# A helical minibinder against homeodomain-only protein

The surface this binder covers on homeodomain-only protein is formed by two helices and the loop residues beside them. It combines several acidic side chains with a tyrosine and a patch of leucine, isoleucine and alanine.

Target sequence: MSAETASGPTEDQVEILEYNFNKVDKHPDSTTLCLIAAEAGLSEEETQKWFKQRLAKWRRSEGLPSECRSVTD

Starting binder, a 91-residue minibinder: SDDIEEDLRRLRAILAFVESFIRRVEEKRGKRASSRHIRRILEILRIAYDIYERLRRREGLSDREIIELIMLQRIYRRNERRLRELLEEAQ

All structures and outcomes here are computed, with binding judged from predicted interfaces and never measured. Every edit is in the binder, and each variant is built on and compared with the incumbent, the best design so far.

## The two helices facing the target

The first variant is F21W+H37R+I47M, with one edit in binder helix 1 and two in helix 2. The starting design has no reliable placement on the target, so the old residues have no contacts to describe. The combination is predicted to be beneficial and becomes the incumbent. Trp21 packs against and hydrogen-bonds to target Glu39, while Met47 rests on target Leu35. Arg37 forms salt bridges with target Asp12 and Glu15 and leans on Ile16. All three suit their surroundings, and the credit cannot be divided.

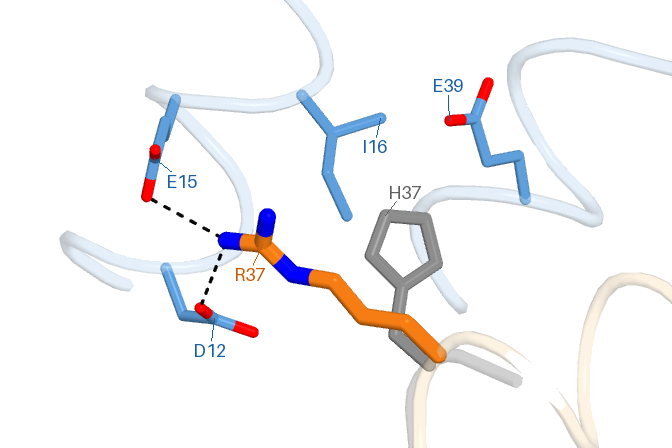
H37R is shown with target Asp12, Glu15, Ile16 and Glu39, the old side chain in gray, the new in orange and the target's residues in blue. These views use one predicted model apiece and draw its polar contacts as dashes; the discussion ignores those that don't recur across predictions.

R37K+R40Q changes that same Arg37 along with Arg40, which hydrogen-bonds to the backbone of target Ala40 and lies against Gly41. Predicted affinity is far lower, and the model no longer places the binder with confidence. Lysine keeps the charge and glutamine can still donate hydrogen bonds, so the broad guanidinium group may be what matters at one or both sites.

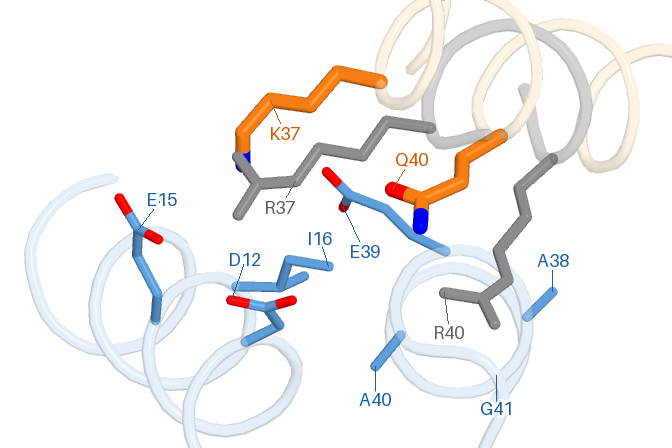
R37K+R40Q is shown with target Asp12, Glu15, Ile16 and Ala38 through Gly41.

In R24Y+R37K+M47L, the residues replaced are Arg24, which packs on target Tyr19 and pairs with Glu39, Arg37 at the acidic pair, and Met47 on target Leu35. This variant comes out behind in the prediction, again without a dependable binding mode. Sharing R37K with the previous variant casts suspicion on lysine, but neither tests it alone.

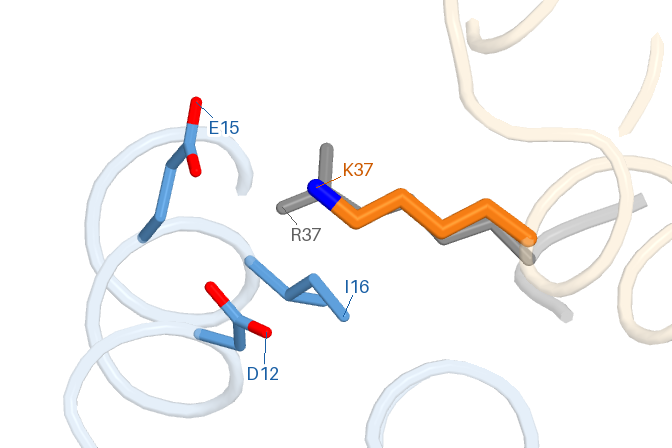
R37K is shown with target Asp12, Glu15 and Ile16.

F17Y+A48G alters Phe17, which sits against target Leu35, Ile36 and Glu39, and Ala48, which has no persistent partner. The calculation favors the pair, and both edits are kept. Tyr17 retains the ring's packing and adds a hydrogen bond to target Glu39, while Gly48 stays out of contact. The hydroxyl is the likelier source of the gain, though it is not isolated.

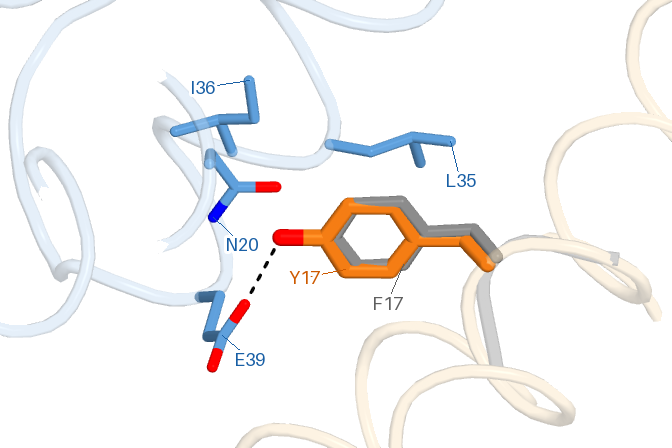
F17Y is shown with target Asn20, Leu35, Ile36 and Glu39.

## Along helix 2 and beyond

I41A shortens an isoleucine that packs against target Glu39. This single edit is predicted to destabilize the complex severely, leaving no well-defined arrangement. Glutamate has a nonpolar stem as well as a charged tip, and alanine is probably too short to cover it.

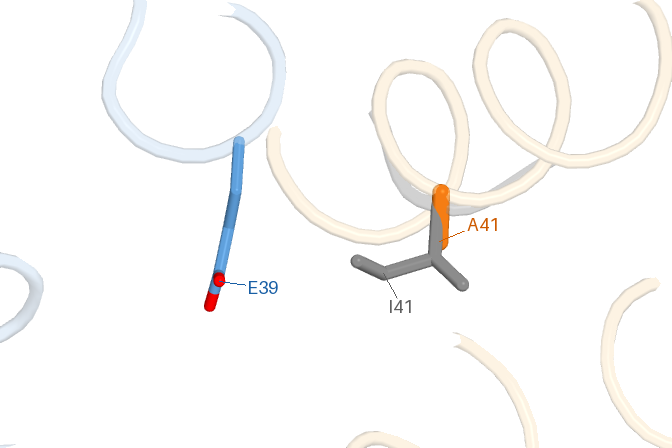
I41A is shown with target Glu39.

Further along, I44V+M47V replaces Ile44, which lies on target Ala38 and Glu39, and Met47, which now only grazes target Cys34 and Leu35. The variant is strongly disfavored by the calculation, and its position on the target becomes uncertain. Valine is shorter than either residue and less comfortable in a helix, so lost reach or a weakened helix could be responsible.

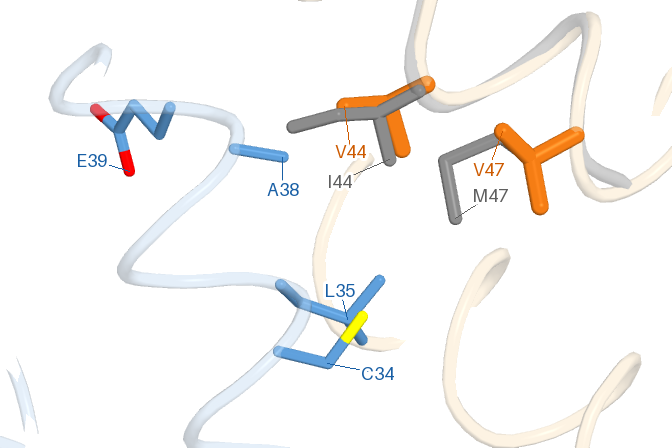
I44V+M47V is shown on the incumbent's pose with target Cys34, Leu35, Ala38 and Glu39.

R36E reverses the charge of an arginine that forms a salt bridge with target Asp12. It is predicted to be neutral, and the incumbent stays. Glu36 finds no lasting partner, so the bridge appears dispensable, perhaps because binder Arg37 already engages the same aspartate.

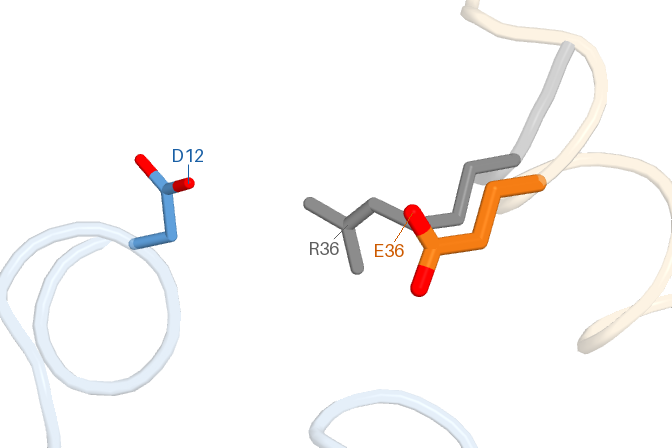
R36E is shown with target Asp12.

I14T+R36E combines that reversal with an edit to helix 1, where Ile14 packs on target Leu35. Predicted affinity is essentially unchanged, and neither edit is retained. Thr14 still touches the leucine, suggesting that a smaller branched side chain is enough here.

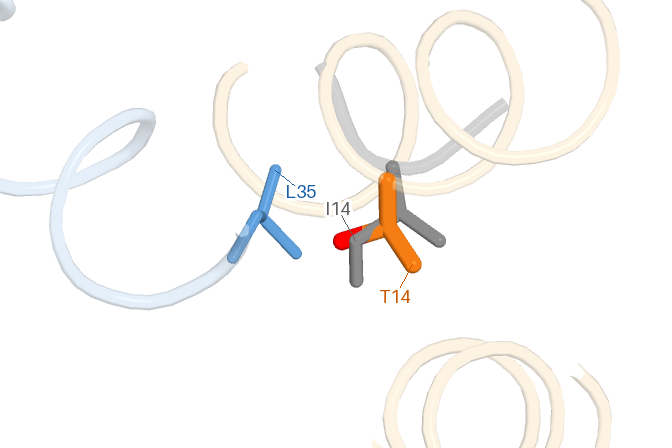
I14T is shown with target Leu35.

Over in helix 3, N79H replaces an asparagine with no regular target contact. The variant comes out level in the prediction and is set aside. His79 makes no contact either, which fits a position outside the interface.

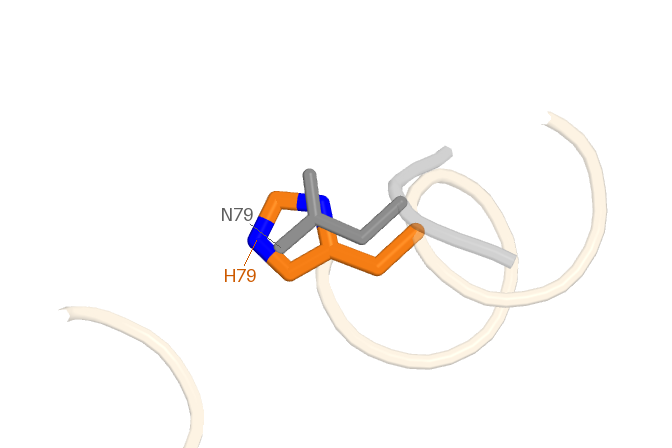
N79H is shown, with no target residue near enough to draw.

## Helix 1, from target Thr31 to Tyr19

A13T+I41A changes Ala13, which just brushes target Thr31 and Leu35, and again shortens Ile41 beside target Glu39. The pair is predicted to be deleterious. Thr13 packs on target Thr31, and binder Arg10 and Met47 gain packing on target Thr31 and Leu35, respectively. Ala41, however, loses hold of the glutamate, which is the probable cost given its earlier result.

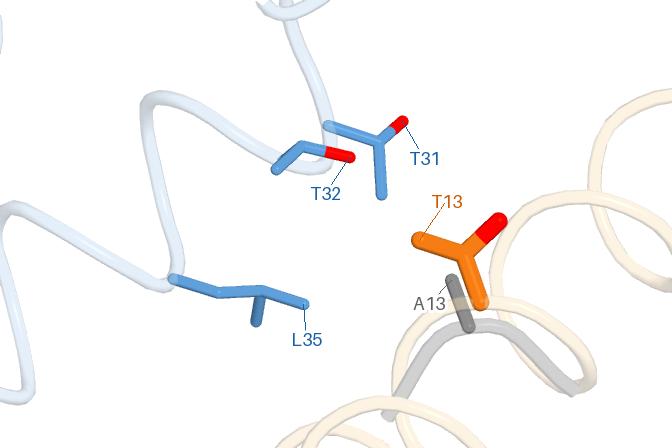
A13T is shown with target Thr31, Thr32 and Leu35.

A13T alone modifies the same lightly touching alanine while leaving Ile41 in place. It is predicted to stabilize the complex and joins the incumbent. Thr13 settles against target Thr31, apparently filling space that alanine leaves open, although binder Arg24 gives up its salt bridge to target Glu39. The comparison also pins the previous setback on I41A.

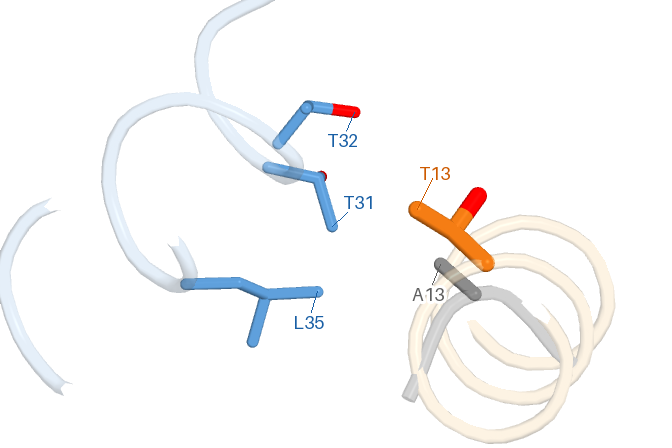
A13T is shown with target Thr31, Thr32 and Leu35.

Two turns along, S20D replaces a serine with no steady partner. Predicted affinity is higher, and the edit is carried forward. Asp20 hydrogen-bonds to target Tyr19, presumably accepting from the phenolic hydroxyl. Even against an acidic surface, a carboxylate can evidently help when it has a donor within reach.

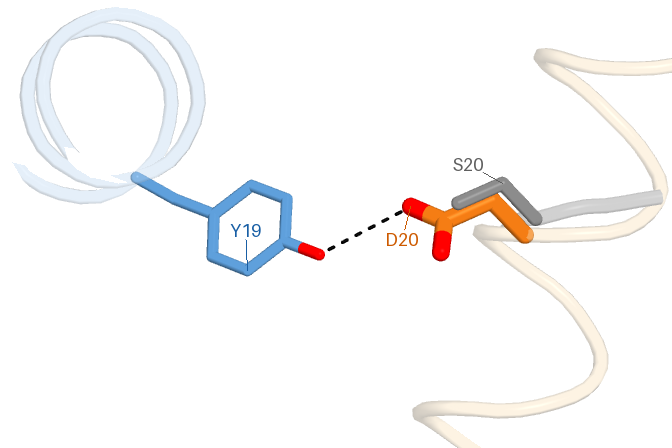
S20D is shown with target Tyr19.

## Helix 3 and the contacts around Tyr19 and Glu39

D63R reverses a charge in helix 3, at an aspartate that does not engage the target. It comes out ahead in the prediction and becomes the incumbent. Arg63 makes no steady contact, and binder Arg37 loses its bridge to target Glu15, so the contacts do not explain the gain. Longer-range attraction to the acidic surface is one possibility.

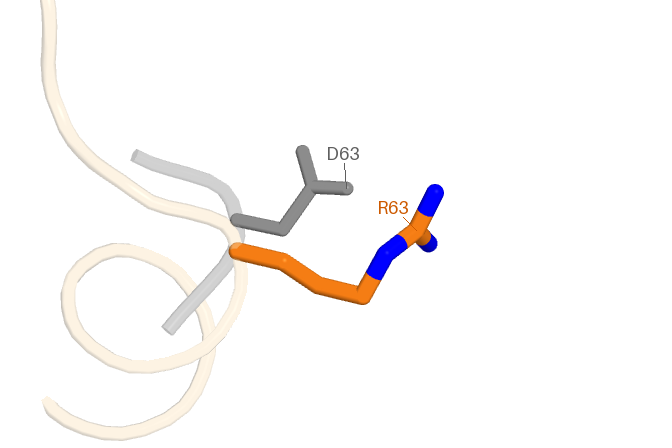
D63R is shown, with no target residue near enough to draw.

Back in helix 1, R24H edits an arginine that now both packs on and hydrogen-bonds to target Tyr19. The calculation disfavors it by a wide margin. His24 keeps the packing but loses the hydrogen bond, and the return of binder Arg37's bridge to target Glu15 does not compensate. Shorter and mostly uncharged, histidine probably cannot match arginine's reach or its attraction to the aromatic ring.

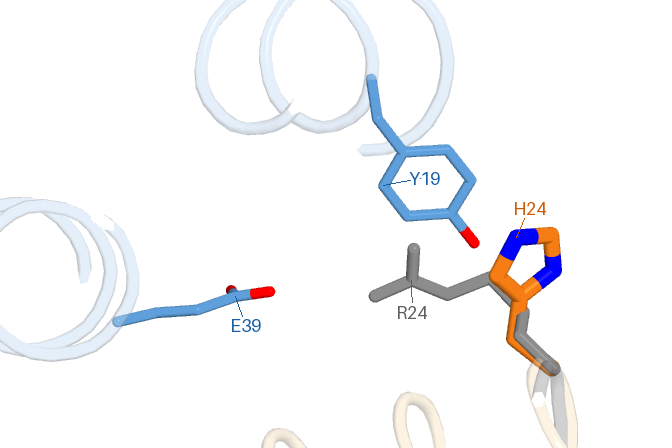
R24H is shown with target Tyr19 and Glu39.

Y17W enlarges the ring that lies on target Leu35, Ile36 and Glu39 and hydrogen-bonds to the last of these. It is predicted to be highly deleterious. Trp17 still touches Leu35 and Glu39 but loses Ile36 and the hydrogen bond. Binder Arg40 gains packing on target Ala38 and Glu39, while three other links disappear, from binder Asp20, Arg37 and Met47 to target Tyr19, Asp12 and Leu35, respectively. Such scattered changes suggest that the bulky indole shifts the whole binder.

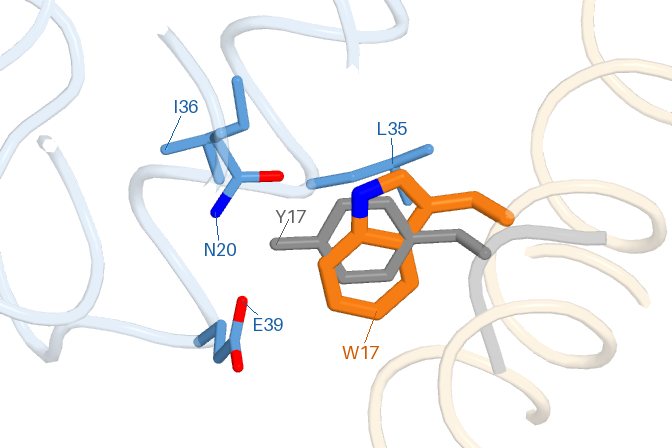
Y17W is shown with target Asn20, Leu35, Ile36 and Glu39.

## The loops and the rim

L61M changes a loop leucine with no sustained target contact. The edit is predicted to be neutral and is not adopted. Met61 also stays clear of the target, and binder Arg10 loses its packing on target Thr31 at no evident cost.

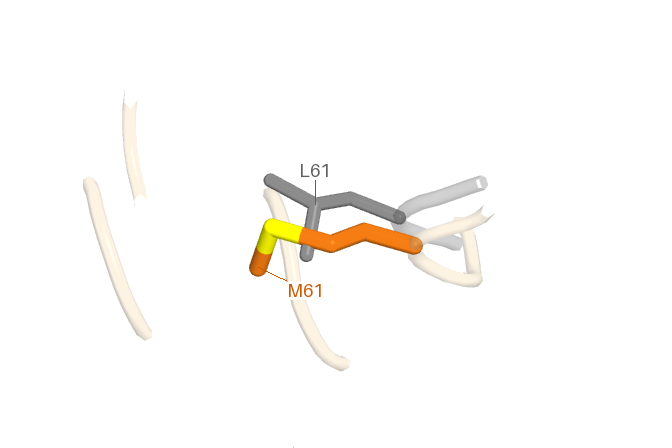
L61M is shown, with no target residue near enough to draw.

In the other loop, K31R replaces a lysine that likewise lacks a stable partner. Predicted affinity hardly moves, so the incumbent stands. Arg31 just reaches target Glu15, a touch presumably too slight to matter.

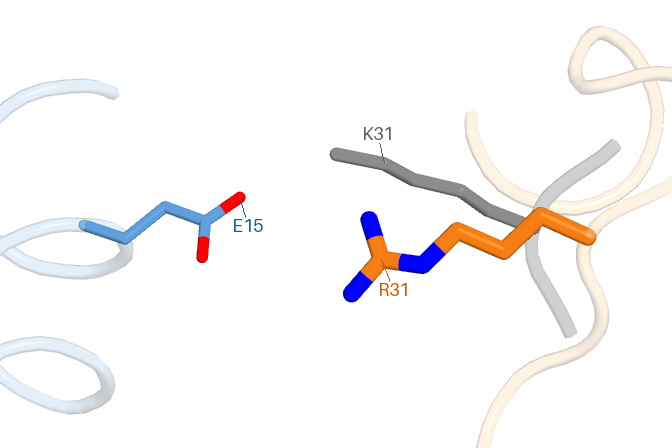
K31R is shown with target Glu15.

R36E is tried on the present incumbent, where Arg36 no longer holds target Asp12. The calculation shows no preference, and the arginine stays. Glu36 makes no contact either, consistent with a tolerant rim position.

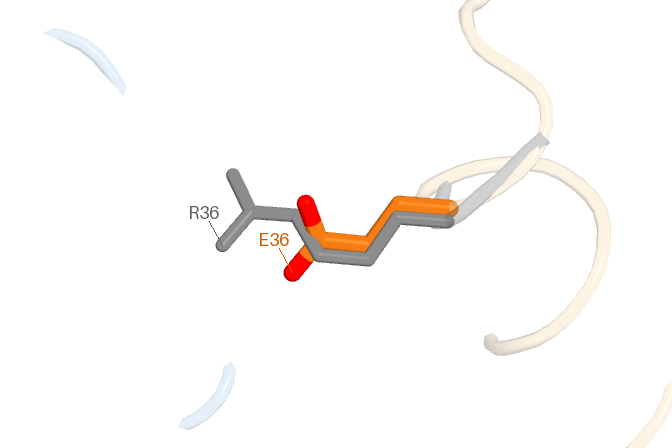
R36E is shown, with no target residue near enough to draw.

## The interface as a whole

The best design carries A13T+F17Y+S20D+F21W+H37R+I47M+A48G+D63R. It comes out far ahead of the start in the prediction, with a confidently modelled interface.

Final binder: SDDIEEDLRRLRTILAYVEDWIRRVEEKRGKRASSRRIRRILEILRMGYDIYERLRRREGLSRREIIELIMLQRIYRRNERRLRELLEEAQ

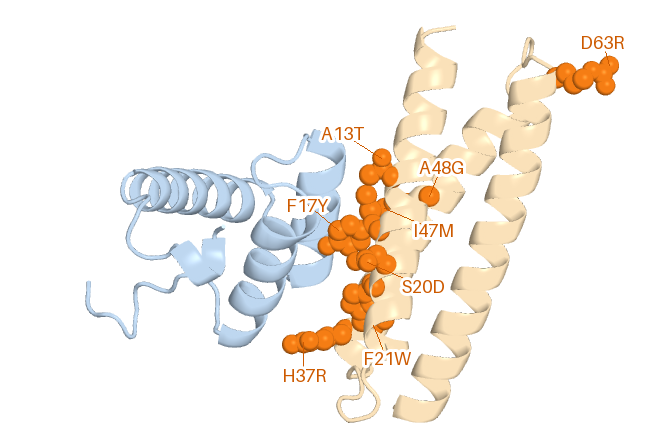
The final complex is shown with the target in pale blue, the binder in pale orange and the side chains that differ from the start as orange spheres.

The predictions favor a binder that surrounds target Leu35 and Glu39 with two helices. Tyrosine at binder position 17 covers both and hydrogen-bonds to the glutamate, as does Trp21. Ile41 supplies nonpolar bulk against the glutamate, while Ile44 and Met47 extend the packing over target Ala38 and Leu35. Position 14 accepts isoleucine or threonine.

Around this core, the calculation favors threonine at binder position 13 against target Thr31, and aspartate at 20 with arginine at 24 to hold target Tyr19. Binder Arg37 pairs with target Asp12, and Arg40 bonds to the backbone of target Glu39 and Ala40. Binder Arg9 also bridges to target Asp29, though it is never varied. Arginine is preferred to aspartate at 63 without any direct contact, whereas positions 31, 36, 61 and 79 tolerate the edits tried.

The clearest things to avoid, by these predictions, are alanine at binder position 41, histidine at 24 and tryptophan at 17. Replacing the arginines at 37 and 40, or shortening 44 and 47 to valine, is also disfavored, although that evidence comes only from combined edits.